# Editing a minibinder against the Mlh1 C-terminal domain protein

The target was a DNA mismatch repair protein Mlh1 C-terminal domain-containing protein from Strongyloidea.

Target sequence: MAFEASAECQNRELFRSLTFVGCVSPSTMLLQFGTGLYIIQLRNVLKELFYQTLIFSFGNFGSFKLAESGANLLELLQLAGLESENESGLLWDANGIVWQKAEGFRFPVAALELLESQAAMLNDYFSLQIARPDGAEQGADGLRHLALVTLPSIIDGYTPQMEGLPALALSLVNDVDWEEEEACFDSVCRALAEFFVIKEEFCDGDRLSGLEEGGAPWLAVIRDLLVPRVKSHLVPPDSLRDGTSRLADLHDLYKVFERC

Starting binder sequence: GLQYKIDGVNAILDETIERFRPLKAKAMRRLAAGEDEDQVYADLDRDNEILLAAFPREFIAFVTEADKEDFAEARNQ

Backbone model:
């Protein structure tokens, strides 16, 4: 039976029926679908998987507790600012008050106040707990101790890369639409999805090749945990076609197995 | 780029197919000589499995090296 499938139809079938072949790197995967060998840019596939998981599992999140005292949000925002710094950084005076120039005050005091003001909602809907340590002072002095305490646990057995926390903190401050409820939830999901994506720059100095032999931990996560979930749960948007390329037709290889 | 990866993967595929051809030819000669069909195909399946086991690793190794060359060239530009 021969089909002429539309690009959307073939895209959906590819992700449902793929056979994992291997990873070139944490961001590049080889797979087989039908008689074709394909190379896939994995970053956008995983981002979409995590986004859909966050949207569709609403209310069913577990929580993943960070280190005993959590991750200090002031420090995360400073790290994010330093890494993107070609503009004015955060300015501190002797009283710990942040100045961003004569025209106004922005980060991190305003950022920390924003995040604390949204902490109840983030915890209730996303299992993303932001809190001052027990016994911390009220007012501006206590803001420097504000911490990220938990993250949502969205896929059993998956621990995200913590090197992404500075970018997540900054994205929550800058990229979330806090004024409109639907847009807020959508933009929080997108910030979290980007944070959850495995990033090659955060894989410890391991081989970039995905050759199996008890090698890099990221390979096992992709092969055994994330790819099966892609196959069972992802509804692939049309845009994923841009990161998918056919490398070869394996038909002639299969012909050598035919019996005469 | 992408075309280089396509060309290289297809060259590896062609080479792999050529390694299978003698095995099939040997099986055909054994059948023509009247050897037991079940035994001939069992031997061929075993030999094919040995060659096929290296196939994914060869693709991964080639594409990995091609990415390193692309990255090195971009950095030198």
């Amino acid at each position: 039976m021969a089909f002429e499938a539309s690009a959307e139809c073939q895209n959906r079938e590819l992700f449902r029926s793929l056979t994992f072949v291997g990873c070139v790197s944490p961001s590049t995967m080889l797979l087989q679908f039908g008689t074709g060998l394909y190379i896939i840019q994995l970053r956008n596939v995983l981002k979409e998987l995590f986004y859909q998981t966050l949207i569709f599992s609403f209310g069913n999140f577990g929580s993943f507790k960070l280190a005993e005292s959590g991750a200090n949000l002031l420090e995360l925002l400073q790290l994010a600012g330093l890494e993107s710094e070609n503009e004015s950084g955060l300015l501190w005076d002797a009283n710990g008050i942040v100045w961003q120039k004569a025209e106004g005050f922005r980060f991190p005091v305003a950022a920390l106040e924003l995040l604390e003001s949204q902490a109840a909602m983030l915890n209730d809907y996303f299992s993303l707990q932001i809190a001052r340590p027990d016994g911390a002072e009220q007012g501006a002095d206590g803001l420097r101790h504000l911490a990220l305490v938990t993250l949502p646990s969205i896929i059993d057995g998956y621990t995200p890369q913590m090197e992404g926390l500075p970018a997540l903190a900054l994205s929550l401050v800058n990229d979330v639409d806090w004024e409109e409820e639907e847009a807020c939830f959508d933009s929080v999901c997108r910030a979290l999805a980007e944070f959850f994506v495995i990033k090659e720059e955060f894989c410890d100095g391991d081989r970039l090749s995905g050759l199996e032999e008890g090698g890099a931990p990221w390979l096992a996560v992709i092969r055994d945990l994330l790819v099966p979930r892609v196959k069972s749960h992802l509804v692939p948007p049309d845009s994923l076609r841009d990161g998918t390329s056919r490398l070869a037709d394996l038909h002639d290889l299969y012909k050598v197995f035919e019996r005469c | 780029g992408l075309q280089y990866k396509i060309d290289g993967v297809n060259a590896i595929l062609d080479e792999t197919i050529e390694r299978f051809r003698p095995l099939k030819a040997k099986a055909m000669r054994r059948l023509a000589a009247g050897e037991d069909e079940d035994q001939v195909y069992a031997d061929l399946d075993r030999d094919n499995e040995i060659l096929l086991a290296a196939f994914p690793r060869e693709f991964i190794a080639f594409v990995t090296e091609a990415d390193k060359e692309d990255f090195a060239e971009a950095r030198n530009q």

None of these binders was made or tested, and all structures and binding outcomes are computed predictions.

## Step 1: F55→E

F55→E in the binder's second helix was expected to lower affinity for the target. Neither the start nor the variant could be placed reliably on the target, so contacts could not explain the cost of trading an aromatic ring for a negative charge. The start remained the template, meaning the best design so far.

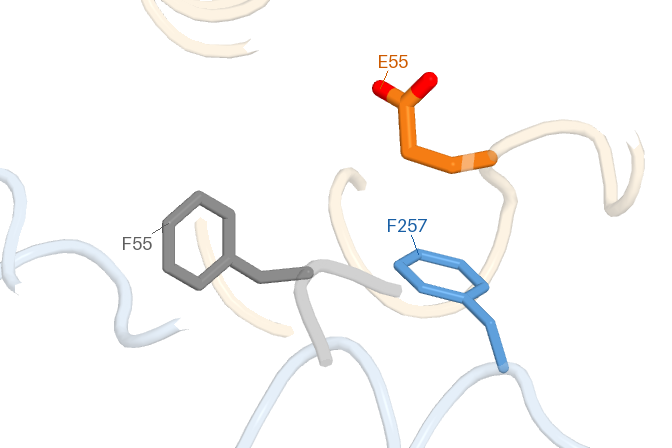
F55→E near target F257, with the old binder laid onto the new pose, the old side chain in gray, the new one in orange and the target in blue. In every panel, a dashed line is a polar contact in that particular model; only those that persist from model to model count as bonds in the text.

## Step 2: I6→L + M28→H

Against the template, the I6→L + M28→H variant lost on predicted affinity. Both edits lay in the first helix, one shifting the branch of a nonpolar side chain and the other introducing a polar ring. The binding pose remained uncertain, and this comparison could not separate their effects.

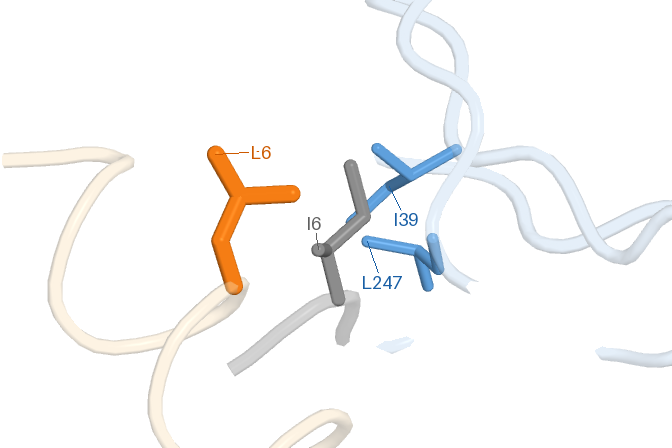
I6→L near target I39 and L247, with the old binder laid onto the new pose.

## Step 3: I6→L

When I6→L was introduced alone, the computed verdict for binding was impairment. This conservative swap was therefore unfavorable even without M28→H, although no dependable pose was available to show why. The template kept I6.

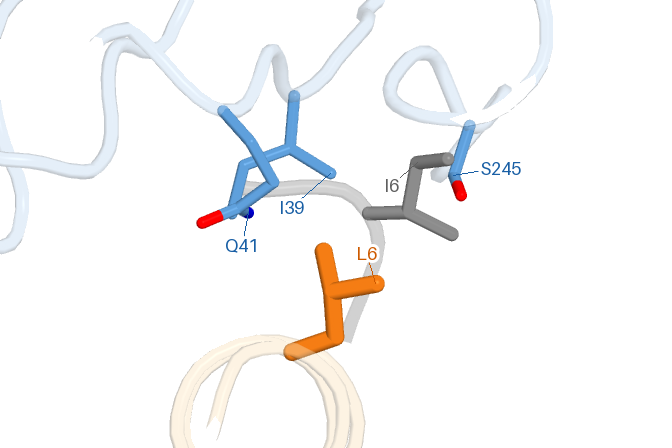
I6→L near target I39, Q41 and S245, with the old binder superimposed on the new pose.

## Step 4: L2→T + N48→V

Basically, L2→T + N48→V pushed predicted binding downward. The start of the first helix gained a smaller, more polar residue, while the second helix exchanged an amide for a nonpolar branch. Placement on the target was again unresolved, and the loss could not be assigned to either edit. Both were dropped.

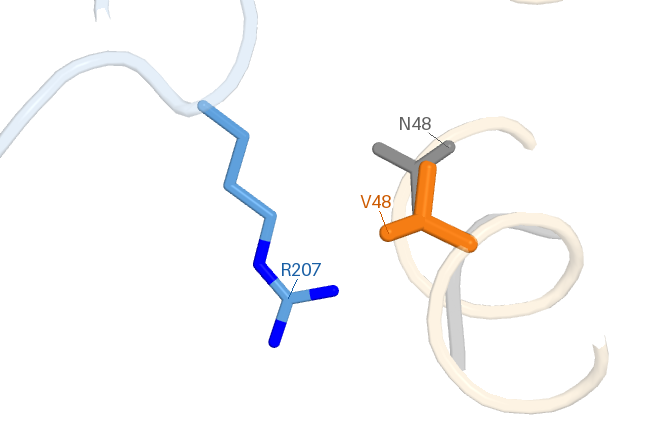
N48→V near target R207, with the old binder laid onto the new pose.

## Step 5: P56→L

The modelled binding verdict for P56→L was a large improvement. The binder now took up a credible pose, in which L56, in the second helix, only grazed V21 on a target strand.

So light a contact seemed unlikely to account for the gain. Proline lacks the backbone amide hydrogen used in helical hydrogen bonding, and replacing it may have steadied the helix and lined up its neighbors against the target. L56 was carried forward in the new template.

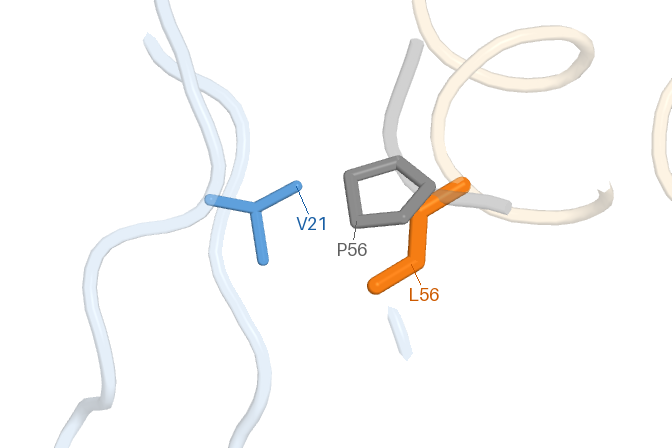
P56→L beside target V21.

## Step 6: D67→P

D67→P was annotated as probably a much worse binder, going by the prediction. In the template, D67 in the second helix rested against the target's strand residue V24, whereas P67 made no lasting contact. Beyond losing that packing, proline plausibly distorted the helix, echoing the inference from step 5. D67 stayed.

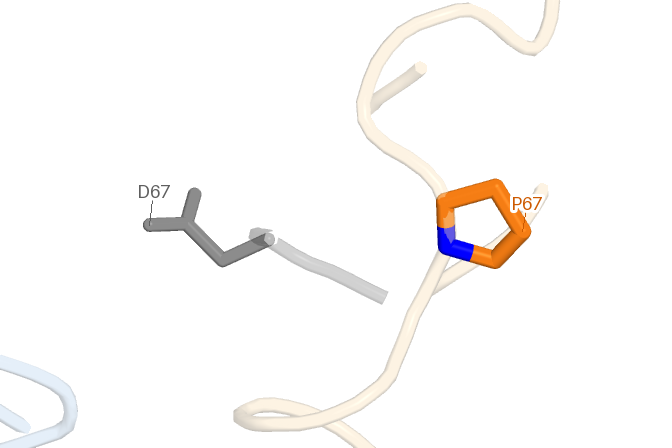
D67→P, with the old binder laid onto the new pose and no target residue near enough to draw.

## Step 7: T64→V

T64→V was expected to leave affinity for the target about the same. T64, in the binder's second helix, packed against target V24, while valine only brushed it. The two side chains are similar in size and branching, so the tie suggested that the threonine hydroxyl was not essential. The template retained T64.

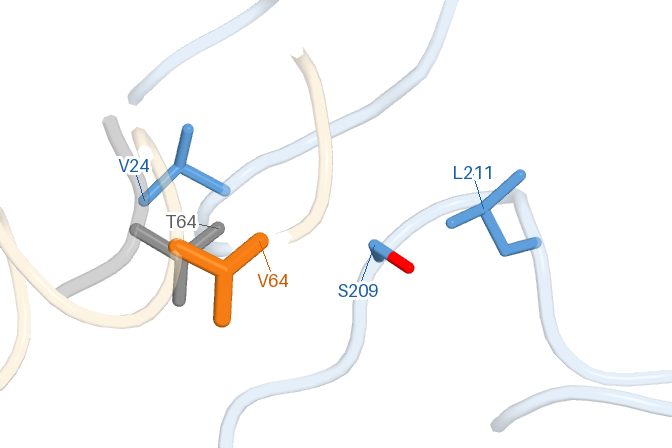
T64→V with target V24, S209 and L211.

## Step 8: L44→Q + F71→K

Against the template, the L44→Q + F71→K variant won on predicted affinity. Neither original residue, both in the second helix, had held a stable contact with the target. Q44 now lightly touched the target's terminal loop at E258, R259 and C260. K71 formed a hydrogen bond to target S25 and a salt bridge with target E200. Elsewhere, binder L31 settled against target C260, and binder N48 gained a hydrogen bond to the backbone of target F257.

Polar side chains seemed to suit these polar surroundings better than the hydrophobic ones they replaced. The salt bridge was an attractive explanation, but neither edit was made alone, so the credit belonged to the pair. Both entered the template.

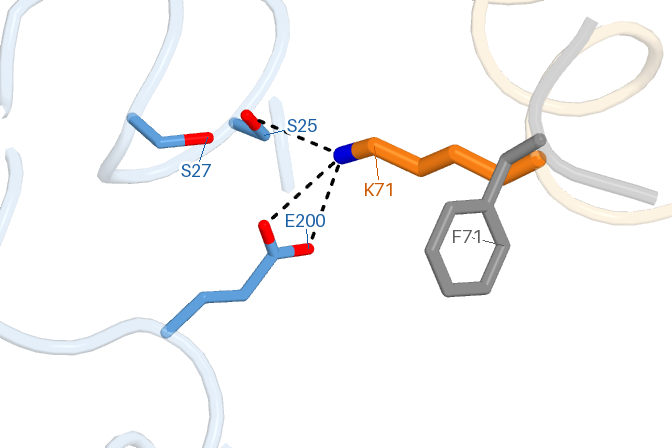
F71→K with target S25, S27 and E200.

## Step 9: K24→L + K71→Y

With K24→L + K71→Y introduced, the predicted verdict for binding was impairment. K24, in the first helix, had donated a hydrogen bond to the backbone of target E258; leucine lay against target C260 instead. Y71 kept neither of lysine's links to target S25 and E200 and found no steady substitute. Binder Y41 also lost its hydrogen bond to the backbone of target C260.

Each edit removed a positive charge and a polar interaction, so either could have contributed. The template kept both lysines.

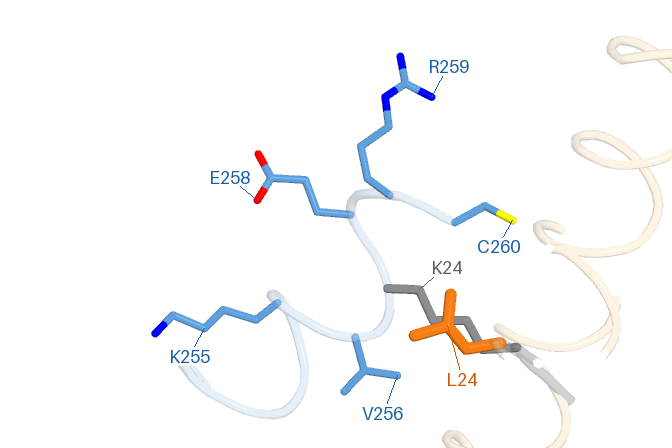
K24→L with target K255, V256, E258, R259 and C260.

## Step 10: F55→W

In essence, F55→W pushed computed binding downward. F55 had nestled against target L37 and L250, while the larger tryptophan met target L253 instead. Binder V9 gained packing with target L247, and binder K71 a hydrogen bond to target S27. However, binder K24 and Y41 lost their hydrogen bonds to the target backbone at E258 and C260, and binder F59 parted from target V21.

Such scattered changes suggested that the bulkier ring shifted how the binder sat. Since glutamate had also fared worse in step 1, the position appeared to favor a nonpolar side chain of about phenylalanine's size. F55 was retained.

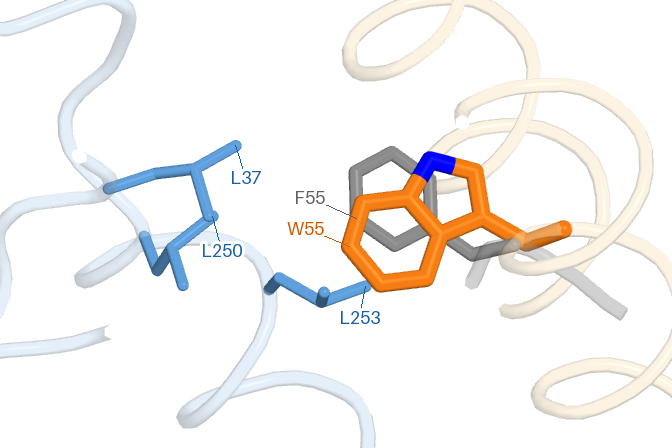
F55→W with target L37, L250 and L253.

## Step 11: T16→K + I60→S

For T16→K + I60→S, the verdict was that predicted binding worsened. T16, in the first helix, had just reached target L253, and lysine held no contact there. I60, in the second helix, had packed against target V21, L30 and L211, whereas serine only skimmed V21 and L30. Binder L51 gained contact with target F257, but binder Y41 lost its hydrogen bond to the target's C260 backbone.

A small polar residue facing a hydrophobic patch was a likely cause, though its effect was not isolated from T16→K. Neither edit was kept.

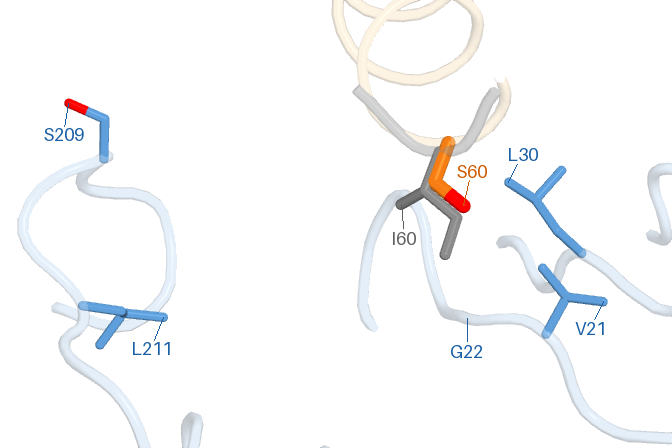
I60→S with target V21, G22, L30, S209 and L211.

## Step 12: K71→R

The prediction marked K71→R as probably a neutral change. Arginine preserved the salt bridge with target E200 but not the hydrogen bond to target S25. Alongside the lack of steady contacts from phenylalanine or tyrosine here, this suggested that positive charge mattered more than that hydrogen bond. K71 remained in the template.

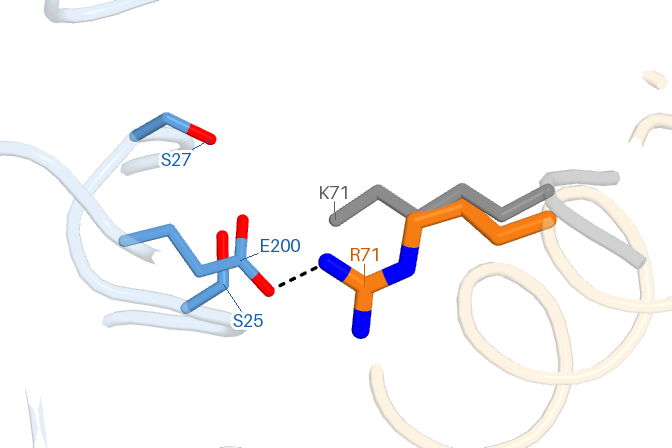
K71→R with target S25, S27 and E200.

## Step 13: L2→R

L2→R in the binder was expected to lower affinity for the target. Both side chains lay against S245 on a target strand, so the contacts did not explain the loss. A charged group may have been less suited to the nonpolar target residues nearby, I39 and L247. The template kept L2.

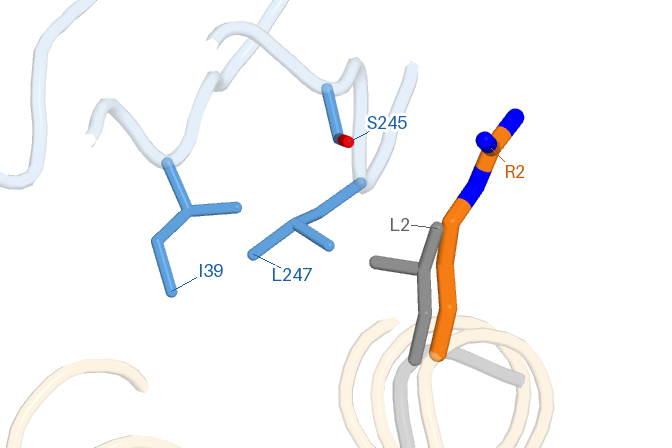
L2→R with target I39, S245 and L247.

## Step 14: R57→L

Against the template, the R57→L variant lost heavily on predicted affinity. R57, in the second helix, had no persistent contact with the target, yet the variant could no longer be placed with confidence. No direct interaction accounted for this. Arginine might have supported the binder's own fold or charge balance, and it was retained.

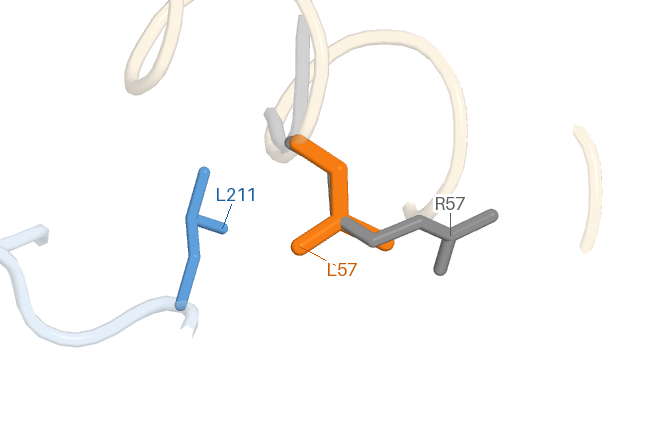
R57→L near target L211, with the variant laid onto the earlier design's pose.

## Step 15: F20→A

When F20→A was introduced, the computed verdict for binding was improvement. F20, in the first helix, had pressed against V256 and F257 on a target helix, and alanine kept only the V256 contact. New packing appeared around it: binder T16 against target L253, binder K24 against target V256, and binder L51 against target F257.

The large ring may have held its neighbors away from the target, so that a small, helix-favoring residue allowed a closer overall fit. A20 joined the template.

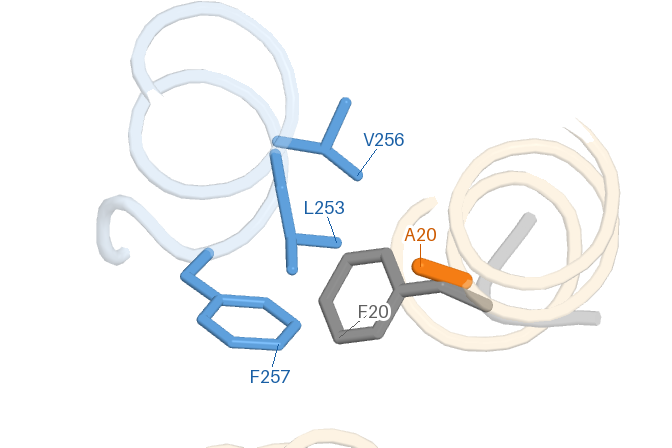
F20→A with target L253, V256 and F257.

## Step 16: Y41→T

Basically, Y41→T left predicted binding where it was. Y41, in the second helix, had leaned on target R259 and hydrogen-bonded to the backbone of target C260. Threonine kept only the packing. The bond therefore seemed dispensable, which cautioned against blaming its loss for the outcomes of steps 9 to 11. The template kept Y41.

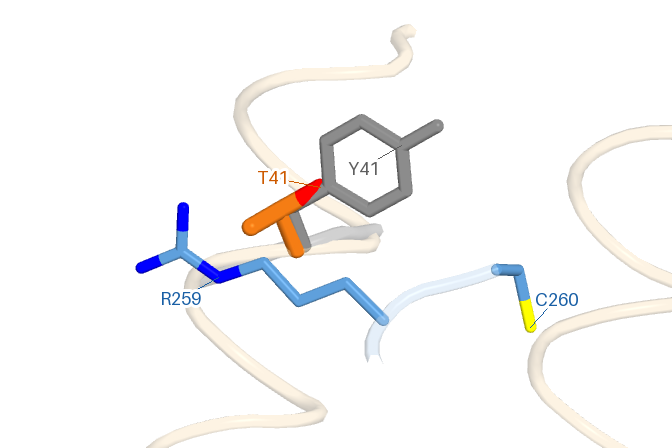
Y41→T with target R259 and C260.

## The final design and what the target favored

The best design was the template from step 15, which carried F20→A + L44→Q + P56→L + F71→K. It was predicted to bind far better than the start, and its interface was modelled with confidence.

Final binder sequence: GLQYKIDGVNAILDETIERARPLKAKAMRRLAAGEDEDQVYADQDRDNEILLAAFLREFIAFVTEADKEDKAEARNQ

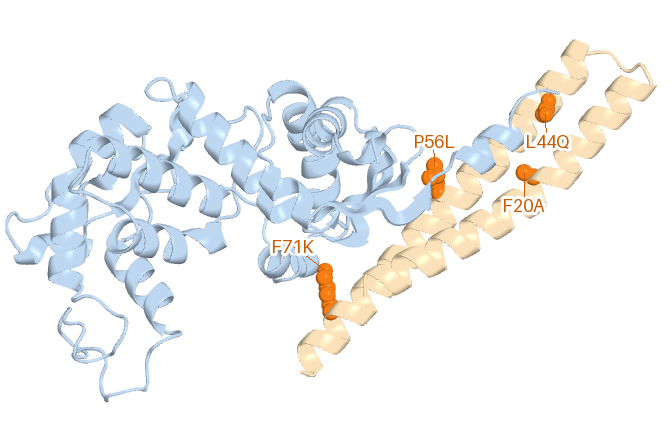
The whole final complex, with the target in pale blue, the binder in pale orange and the side chains that differ from the start as orange spheres.

The predictions favored a hydrophobic center. Binder F55, F59, I60 and V63 covered the patch formed by target V21, V24, L30, L37, L247 and L250, with binder I6 also meeting L247. Binder L13, I17, A20, L51 and L52 lay along the target helix bearing L253, V256 and F257. Size mattered: phenylalanine outperformed tryptophan at binder position 55, while alanine outperformed phenylalanine at position 20.

Around that center, they favored polar partners. Binder K24, Q44 and N48 hydrogen-bonded to the backbone of the target's terminal stretch, and binder N10 to the backbone of target L247. Binder D45 paired with target R259, and either lysine or arginine at binder position 71 paired with target E200. Several of these positions were never edited alone, so their roles rested mainly on the modelled structure.

The predictions argued against proline at binder positions 56 and 67, glutamate or extra bulk at 55, leucine at 6 and arginine at 2, and less certainly against a small polar residue at 60. They also favored keeping binder R57, even though it made no steady contact with the target.